Substitutions in a nanobody against a MarR family protein

The site on this MarR family protein from Hyphomicrobiales posed a problem of charge and water. It is largely helical and crowded with aspartates, glutamates and arginines, with a tryptophan at the end of the chain. A binder covering such a surface has to compensate for the water it strips from the charged groups.

The target sequence was: MRLLHFMLKTDAWRDLSANARAGYIEIASRYSGRNNGSISYSVREMAEALHVSKQTAMRLLAELQEHGFIVQTKKGAFSVKTERHASEWRLTEYPCDKTGALASKDFTRW

The starting nanobody was: EVQLVESGGGLVQAGGSLGLSCSASGLDSKYYRFGWYRQAPGKQREFVARIGRNNYTAYADTVKGRFTISRDNAKNTVYLQMNSLKPEDTAVYYCSSKRLLEPPYWGQGTLVTVSS

Modelled complex:
Amino acid sequence: MRLLHFMLKTDAWRDLSANARAGYIEIASRYSGRNNGSISYSVREMAEALHVSKQTAMRLLAELQEHGFIVQTKKGAFSVKTERHASEWRLTEYPCDKTGALASKDFTRW
Amino acid sequence: EVQLVESGGGLVQAGGSLGLSCSASGLDSKYYRFGWYRQAPGKQREFVARIGRNNYTAYADTVKGRFTISRDNAKNTVYLQMNSLKPEDTAVYYCSSKRLLEPPYWGQGTLVTVSS
């Protein structure tokens, strides 16, 4: 996994809470180079990885979205009739592998 | 309708201090990044200070150590404490608010004059 030095210098990154930065690293560690836009990461997985409550993990995912680092591309779901699936994410620092769109880098316009 | 209203400007002697306020209405300040900008006569508007949603602060080099930005979300208000004022700090000071993917909002400005 690589973090762009440019991204780490932005005010958006510097305004992230420590746990939100760790949460970004958790999601970005699943980027394969070919799966941006379909990176799976659930609230439960984040809560476990960061040793926080599910409520806190939800807040961290919202914080990352509101600072422009990730975009939800698929809502997570659970039901008796369908299998549980995690939310899917696009990292804005990279092009989208699902659509071919260029990196939006929304954090630069934060 | 969003409104940002600056107050606290005035005339002050060099070496003095002045506190500016920016009262926001029509928005919930906790979702916004805020900034102070200034414009001297005949010059371009320049960045002074910025405060993020999680209180990260950034300052222009010319004001570091002298100015402090802060916020009180319960009062929907942003502050700029200006110490050790210099004549070159004379300008109209503008408050600005910004949220991801929205254009910024601007106040009408408050004049600060620093006399020698």
């Amino acid at each position: 996994m690589r973090l762009l030095h440019f991204m780490l210098k932005t005010d958006a990154w510097r305004d992230l809470s420590a746990n939100a930065r760790a949460g970004y690293i958790e999601i970005a560690s699943r980027y394969s180079g070919r799966n941006n836009g379909s990176i799976s990461y659930s609230v439960r997985e984040m809560a476990e990885a960061l040793h926080v409550s599910k409520q806190t993990a939800m807040r961290l995912l919202a914080e990352l979205q509101e600072h422009g680092f990730i975009v939800q591309t698929k809502k997570g779901a659970f039901s008796v009739k369908t299998e549980r699936h995690a939310s899917e994410w696009r990292l804005t620092e990279y092009p989208c592998d699902k659509t071919g769109a260029l990196a939006s880098k929304d954090f630069t316009r934060w | 309708e969003v409104q940002l209203v600056e107050s606290g400007g005035g005339l002050v002697q060099a070496g003095g201090s002045l506190g500016l306020s920016c009262s926001a209405s029509g928005l919930d300040s906790k979702y916004y990044r805020f900034g102070w900008y200034r414009q001297a006569p005949g010059k371009q508007r320049e960045f002074v200070a910025r405060i993020g949603r999680n209180n990260y602060t950034a300052y222009a080099d010319t004001v570091k150590g002298r100015f402090t930005i802060s916020r009180d979300n319960a009062k929907n208000t942003v502050y700029l404490q200006m110490n050790s004022l210099k004549p070159e700090d004379t300008a109209v000071y503008y408050c600005s608010s910004k949220r991801l993917l929205e254009p910024p909002y601007w106040g009408q400005g408050t004049l600060v004059t620093v006399s020698s």

Residues are numbered sequentially along each chain, not by an antibody scheme. All structures and binding changes here were predicted by computation, and none was observed in an experiment.

In the starting model, the nanobody's CDR2 lay across target Asp11, Arg14 and Asp15 and reached Glu63 and Glu66. CDR1 and CDR3 met the target's tail around Trp110. Each mutant was made from and compared with the best design so far, called the incumbent.

The mutant carrying G52Y and R53K in CDR2 was predicted to be a far worse binder than the starting design. Binder Gly52 had grazed target Asp15 and Trp110, while binder Arg53 had made a backbone hydrogen bond to Asp15 and a salt bridge with target Glu66. No reliable pose emerged. The tyrosine may have lacked room, or the shorter lysine may have missed its partner, but the two effects could not be separated.

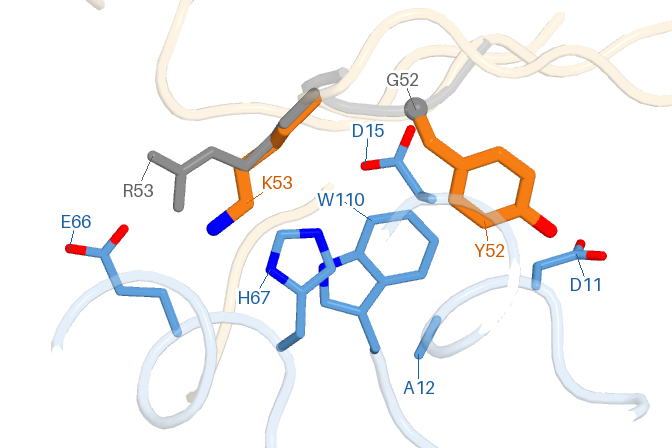
G52Y and R53K overlaid on the earlier pose near target Asp11, Asp15, Glu66 and Trp110, with old side chains gray, new ones orange and target residues blue. Each close-up shows one of several predicted models, with close polar atoms joined by dashes; only those that persist from model to model count as bonds in the text.

With L100E in CDR3, modelled binding deteriorated sharply. The leucine had rested against target Glu66, Gly68, Asp106 and Trp110, and the mutant could not be placed with confidence. A carboxylate here probably gave up nonpolar packing and met repulsion from the two acids.

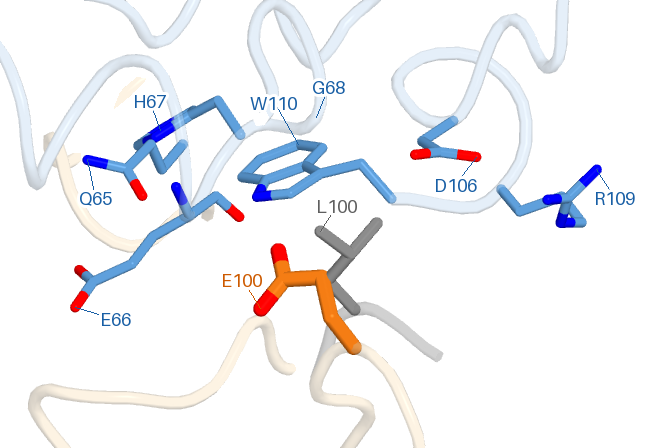
L100E overlaid on the earlier pose, with target Glu66, Gly68, Asp106 and Trp110.

After N55T in CDR2, the computed complex stayed about as stable as before, and the incumbent was kept. Asparagine and threonine both made a backbone hydrogen bond to target Asp15, a contact that does not directly involve the binder side chain.

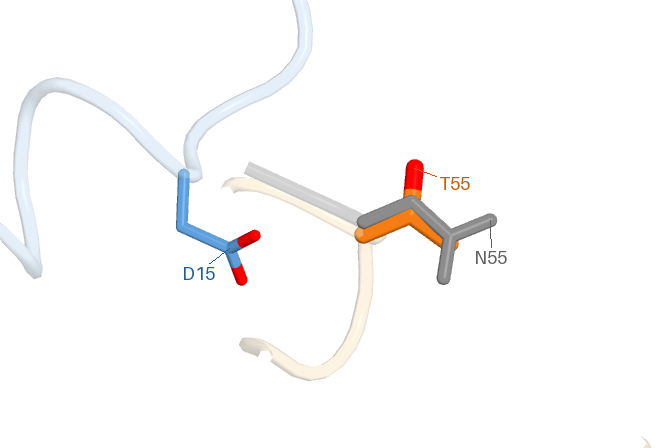
N55T beside target Asp15.

N55H moved predicted binding essentially nowhere and was not adopted. The backbone bond to target Asp15 survived again. An amide, a branched alcohol and an imidazole served about equally, suggesting that this position contributed mainly through its main chain.

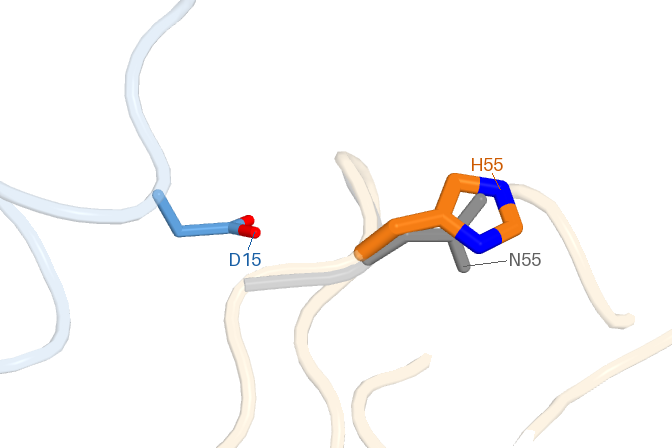
N55H beside target Asp15.

When R33P in CDR1 was combined with A58K in CDR2, predicted binding went up greatly, and this mutant became the incumbent. Binder Pro33 lay against target Trp110, as the arginine had. Binder Ala58 had made no lasting contact, whereas Lys58 formed a salt bridge with target Asp11. Elsewhere, binder Arg50 gained packing against Trp110 and a hydrogen bond to its backbone, and binder Arg53 settled against target Glu63. The new charge pair may have helped, and the compact proline may have let Arg50 approach the tryptophan. Neither substitution was tested alone, so neither could take the credit.

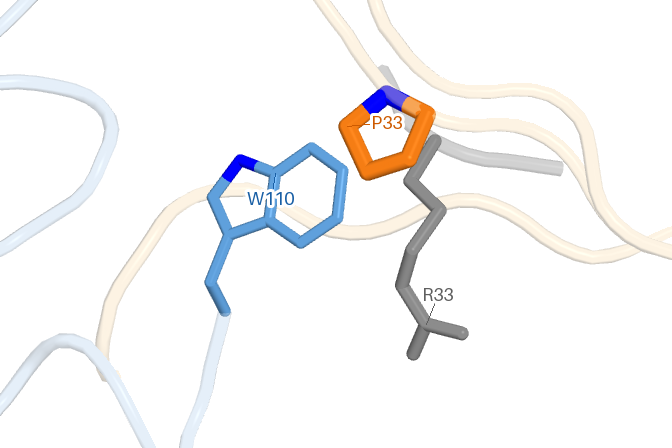
R33P beside target Trp110.

The computed effect of L100D was strongly unfavorable. In the new incumbent, the leucine touched target Gly68, Asp106 and Trp110, while aspartate gave no trustworthy pose. Acids of both lengths had now fared badly, which pointed to charge or lost nonpolar surface more than to reach.

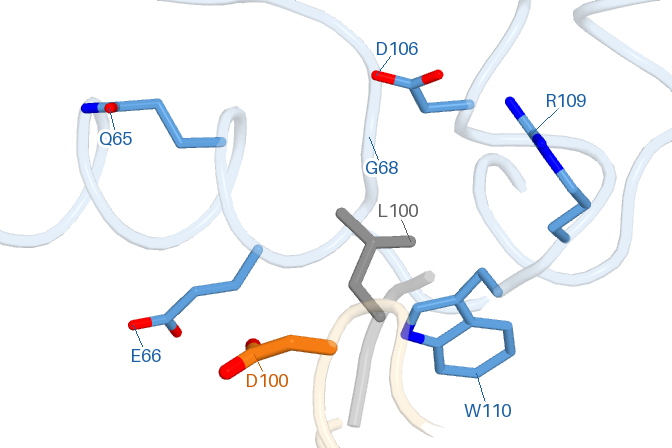
L100D overlaid on the earlier pose, with target Gly68, Asp106 and Trp110.

The mutant pairing Y56K in CDR2 with L100F was predicted to bind far worse than the incumbent. Binder Tyr56 had spread over target Asp11, Arg14 and Asp15, with a backbone hydrogen bond to Asp15, and binder Leu100 had sat against the target's tail. The mutant found no convincing placement. Lysine might have been repelled by Arg14, and phenylalanine might have fitted poorly in the leucine's space, but their shares remained unknown.

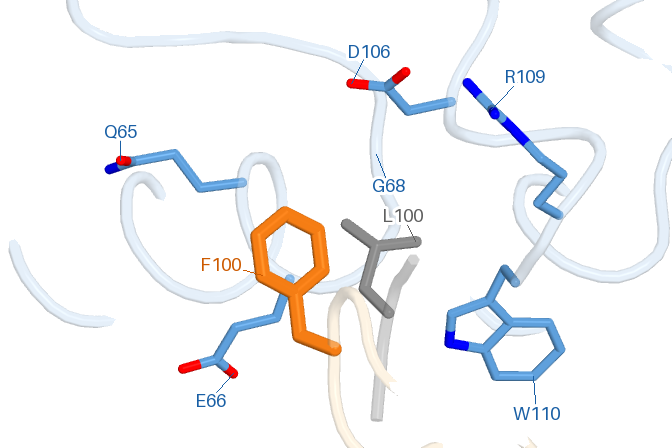
L100F overlaid on the earlier pose, with target Gly68, Asp106, Arg109 and Trp110.

With G52N, expected binding deteriorated severely. Glycine's light touch on target Asp15 and Trp110 gave way to a complex too uncertain to interpret. Because this substitution stood alone, it suggested that even a modest side chain crowded the interface, or that the loop needed a backbone shape that glycine adopts most easily.

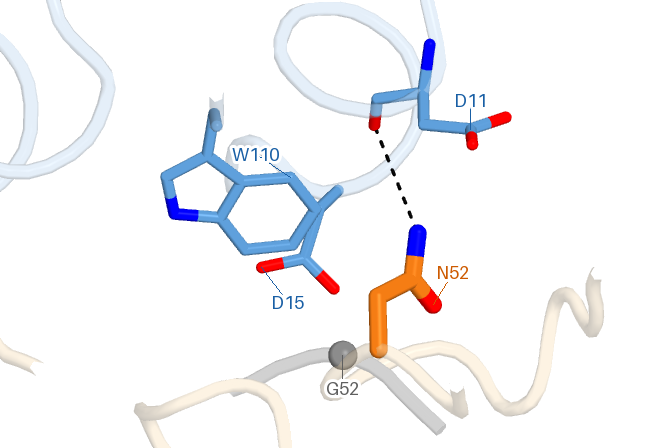
G52N with target Asp11, Asp15 and Trp110.

Under P33V and Y56A together, the modelled complex weakened greatly, and no dependable pose remained. The proline had contacted target Trp110, and the tyrosine had covered target Asp11, Arg14 and Asp15. Removing that broad ring was a plausible cause, although valine could also have altered the shape of CDR1.

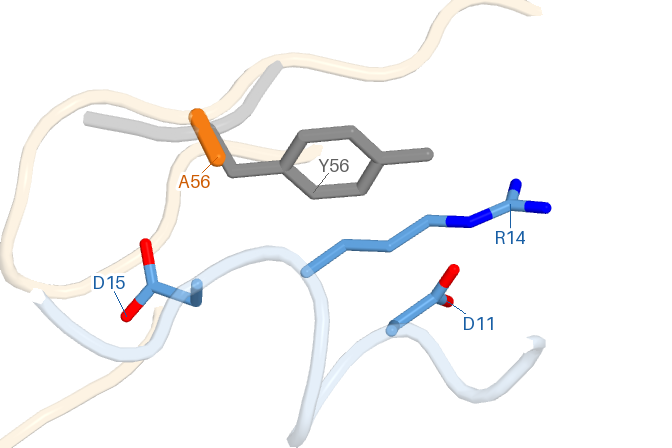
Y56A overlaid on the earlier pose, with target Asp11, Arg14 and Asp15.

R50M in CDR2 pushed predicted binding downward. The arginine had linked two parts of the target, forming a salt bridge with Asp11 while lying against Trp110 and hydrogen bonding to its backbone. Methionine kept only the packing. Binder Tyr56 gained a hydrogen bond to Asp11, but this apparently did not replace the polar contacts of the guanidinium group.

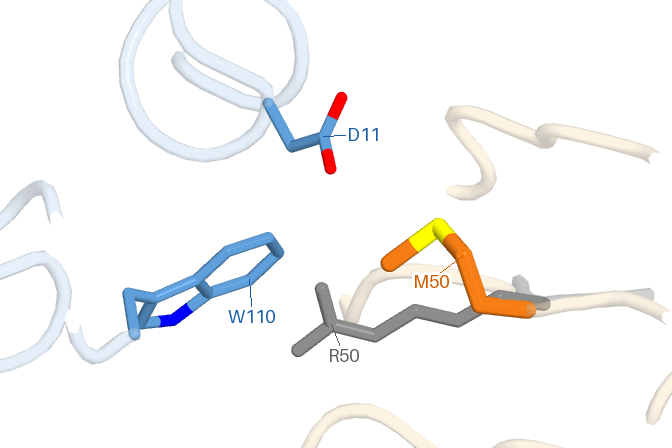
R50M with target Asp11 and Trp110.

When R50I was joined by L101D in CDR3, computed binding went down steeply, and the nanobody's position became uncertain. Isoleucine could not supply the arginine's polar bonds to target Asp11 and Trp110. Binder Leu101 had leaned on target Asp106, so an aspartate there would be expected to face a like charge. Either change, or both, could have been responsible.

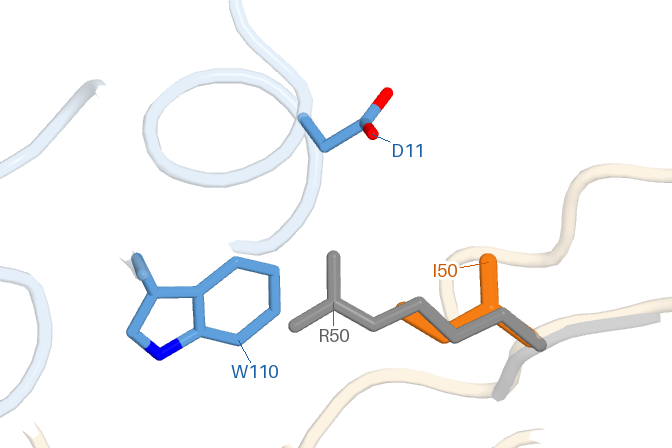
R50I with target Asp11 and Trp110.

The predicted effect of Y56R with L101P was highly unfavorable. Where the tyrosine had spanned target Asp11, Arg14 and Asp15, the new arginine engaged only Arg14, lying against it and bonding to its backbone at the price of bringing positive charges together. Binder Pro101 merely brushed target Asp106 and Arg109, in place of the leucine's packing against Asp106. Binder Asn54 and Asn55 lost their backbone bonds to Asp15, and binder Leu100 left target Gly68. New contacts, from binder Tyr32 to target Glu66 and from binder Lys98 to target Trp110, did not compensate. The pair seemed to have loosened the hold of CDR2.

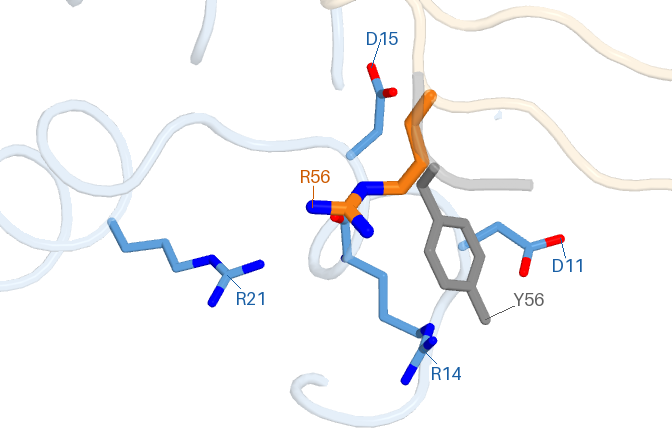
Y56R with target Asp11, Arg14, Asp15 and Arg21.

The R50W mutant was modelled as a much poorer binder than the incumbent. Tryptophan lost the salt bridge with target Asp11 and the backbone bond to target Trp110, which it scarcely reached. Binder Tyr56 again picked up a hydrogen bond to Asp11. Flexible methionine had at least preserved packing where the rigid indole did not, which may explain the larger loss here.

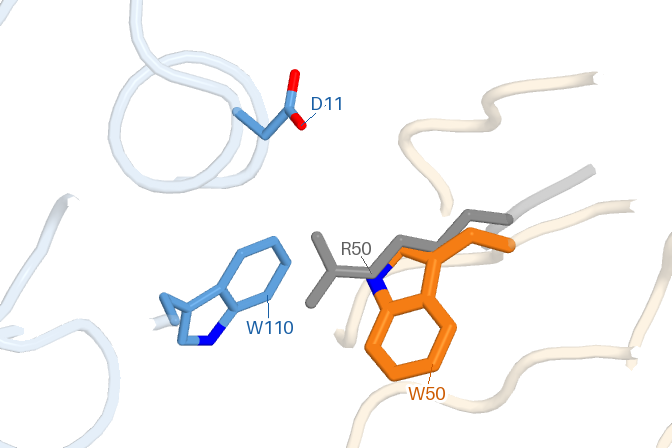
R50W with target Asp11 and Trp110.

With G52T, predicted binding deteriorated drastically. Glycine had only skimmed target Asp15 and Trp110, yet threonine left no credible pose. Its branched side chain adds bulk close to the backbone, so the result fitted either a shortage of space or a strained loop.

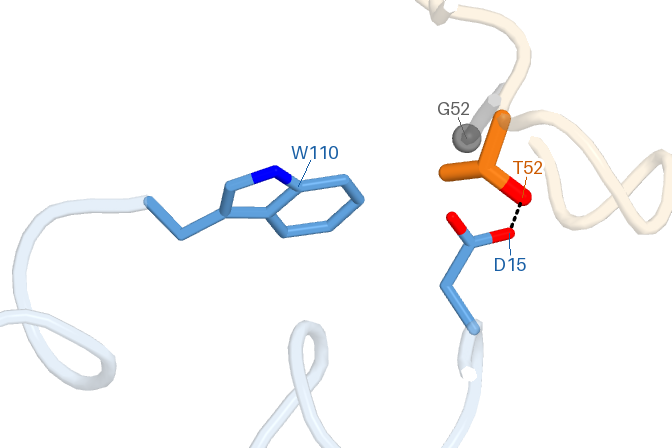
G52T with target Asp15 and Trp110.

Owing to S29F in CDR1, the computed complex strengthened, and the substitution was carried forward. Neither serine nor phenylalanine made steady contact with the target. Elsewhere, binder Tyr56 gained a hydrogen bond to target Asp11, and binder Leu100 gained contact with target Arg109 while leaving Gly68. Binder Pro33 parted from target Trp110, and binder Lys98 lost its bond to the Arg109 backbone. An indirect effect on the loops was possible, but these mixed changes did not explain the gain.

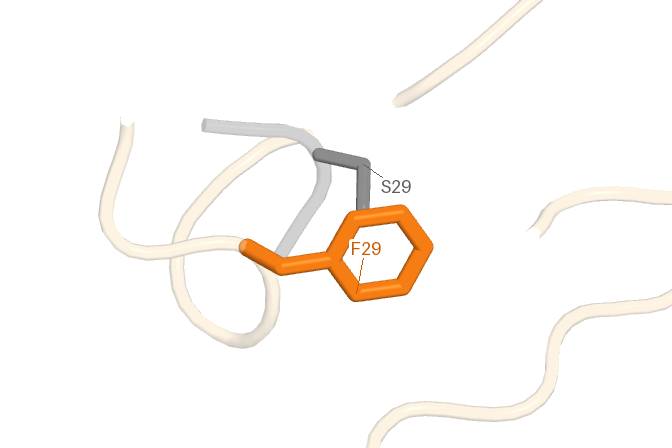
S29F, with no target residue close enough to be drawn.

G52K pushed expected binding far below that of the new incumbent. The faint contacts of glycine with target Asp15 and Trp110 were replaced by an unresolved pose. Lysine could in principle pair with a nearby aspartate, but space or backbone geometry seemed to matter more than charge.

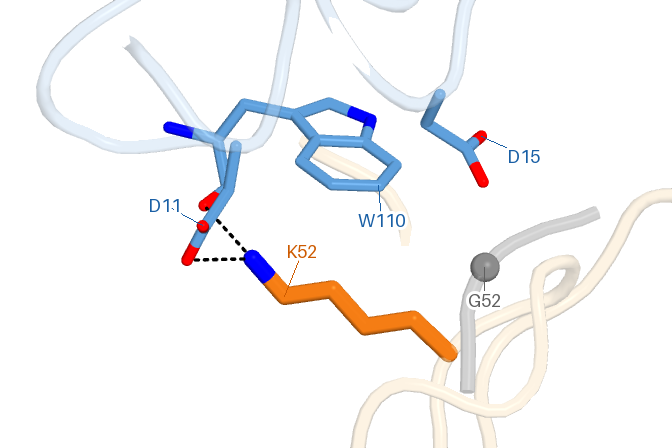
G52K with target Asp11, Asp15 and Trp110.

When Y56K and L100F were applied to the incumbent carrying S29F, predicted binding went down heavily. The tyrosine now had its hydrogen bond to target Asp11 to lose, and the leucine had been nestled among target His67, Asp106, Arg109 and Trp110. As before, the mutant could not be reliably positioned, and the two substitutions could not be judged separately.

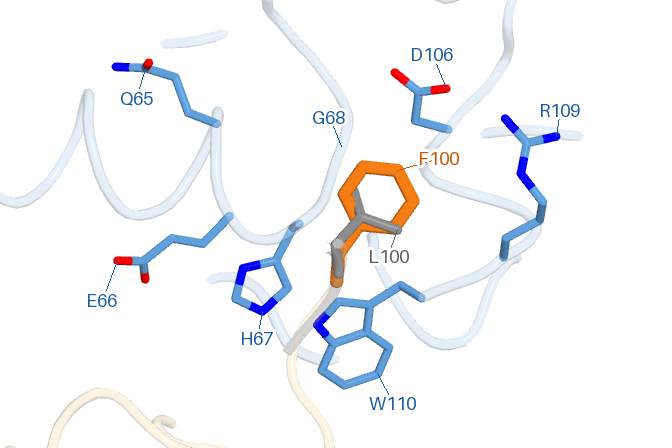
L100F with target His67, Asp106, Arg109 and Trp110.

The modelled effect of Y56I was unfavorable. Isoleucine preserved the packing against target Asp11, Arg14 and Asp15 and the backbone bond to Asp15, but it had no hydroxyl to offer Asp11. Binder Lys58 also lost its salt bridge with Asp11, while binder Arg53 gained one with target Glu63. Nonpolar bulk seemed sufficient to hold the pose, with the loss probably arising around Asp11.

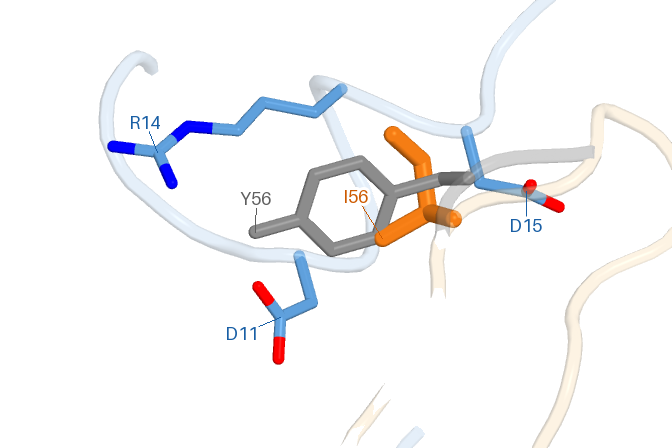
Y56I with target Asp11, Arg14 and Asp15.

The best design overall carried S29F, R33P and A58K. It was predicted to bind far better than the start, with moderate confidence in its modelled interface.

Its sequence was: EVQLVESGGGLVQAGGSLGLSCSASGLDFKYYPFGWYRQAPGKQREFVARIGRNNYTKYADTVKGRFTISRDNAKNTVYLQMNSLKPEDTAVYYCSSKRLLEPPYWGQGTLVTVSS

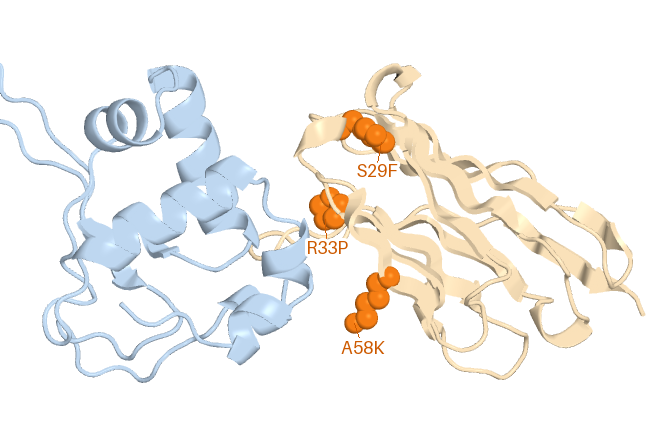
The whole final complex, with the target pale blue, the binder pale orange and the side chains from S29F, R33P and A58K as orange spheres.

The predictions favored a binder that engaged both the target's Asp11 to Asp15 stretch and its tail. The binder backbone from positions 53 to 56 hydrogen bonded to target Asp15, and binder Asn54 also bonded to target Glu63, while position 55 accepted each side chain tried. Position 56 did best with tyrosine, which offered a ring for packing and a hydroxyl for Asp11. Lysine at 58 paired with that same acid, though its benefit was seen only together with proline at 33. Phenylalanine at 29 helped for reasons that remained unclear.

At the tail, the predictions favored arginine at binder position 50, which still lay against and bonded to target Trp110 in the final model, although its Asp11 salt bridge was no longer evident. They also favored leucine at binder position 100 and glycine at 52. They argued against adding a side chain at 52, placing an acid at 100 or making 50 nonpolar. Less certainly, since the evidence came from paired substitutions, they also argued against a positive or very small residue at 56.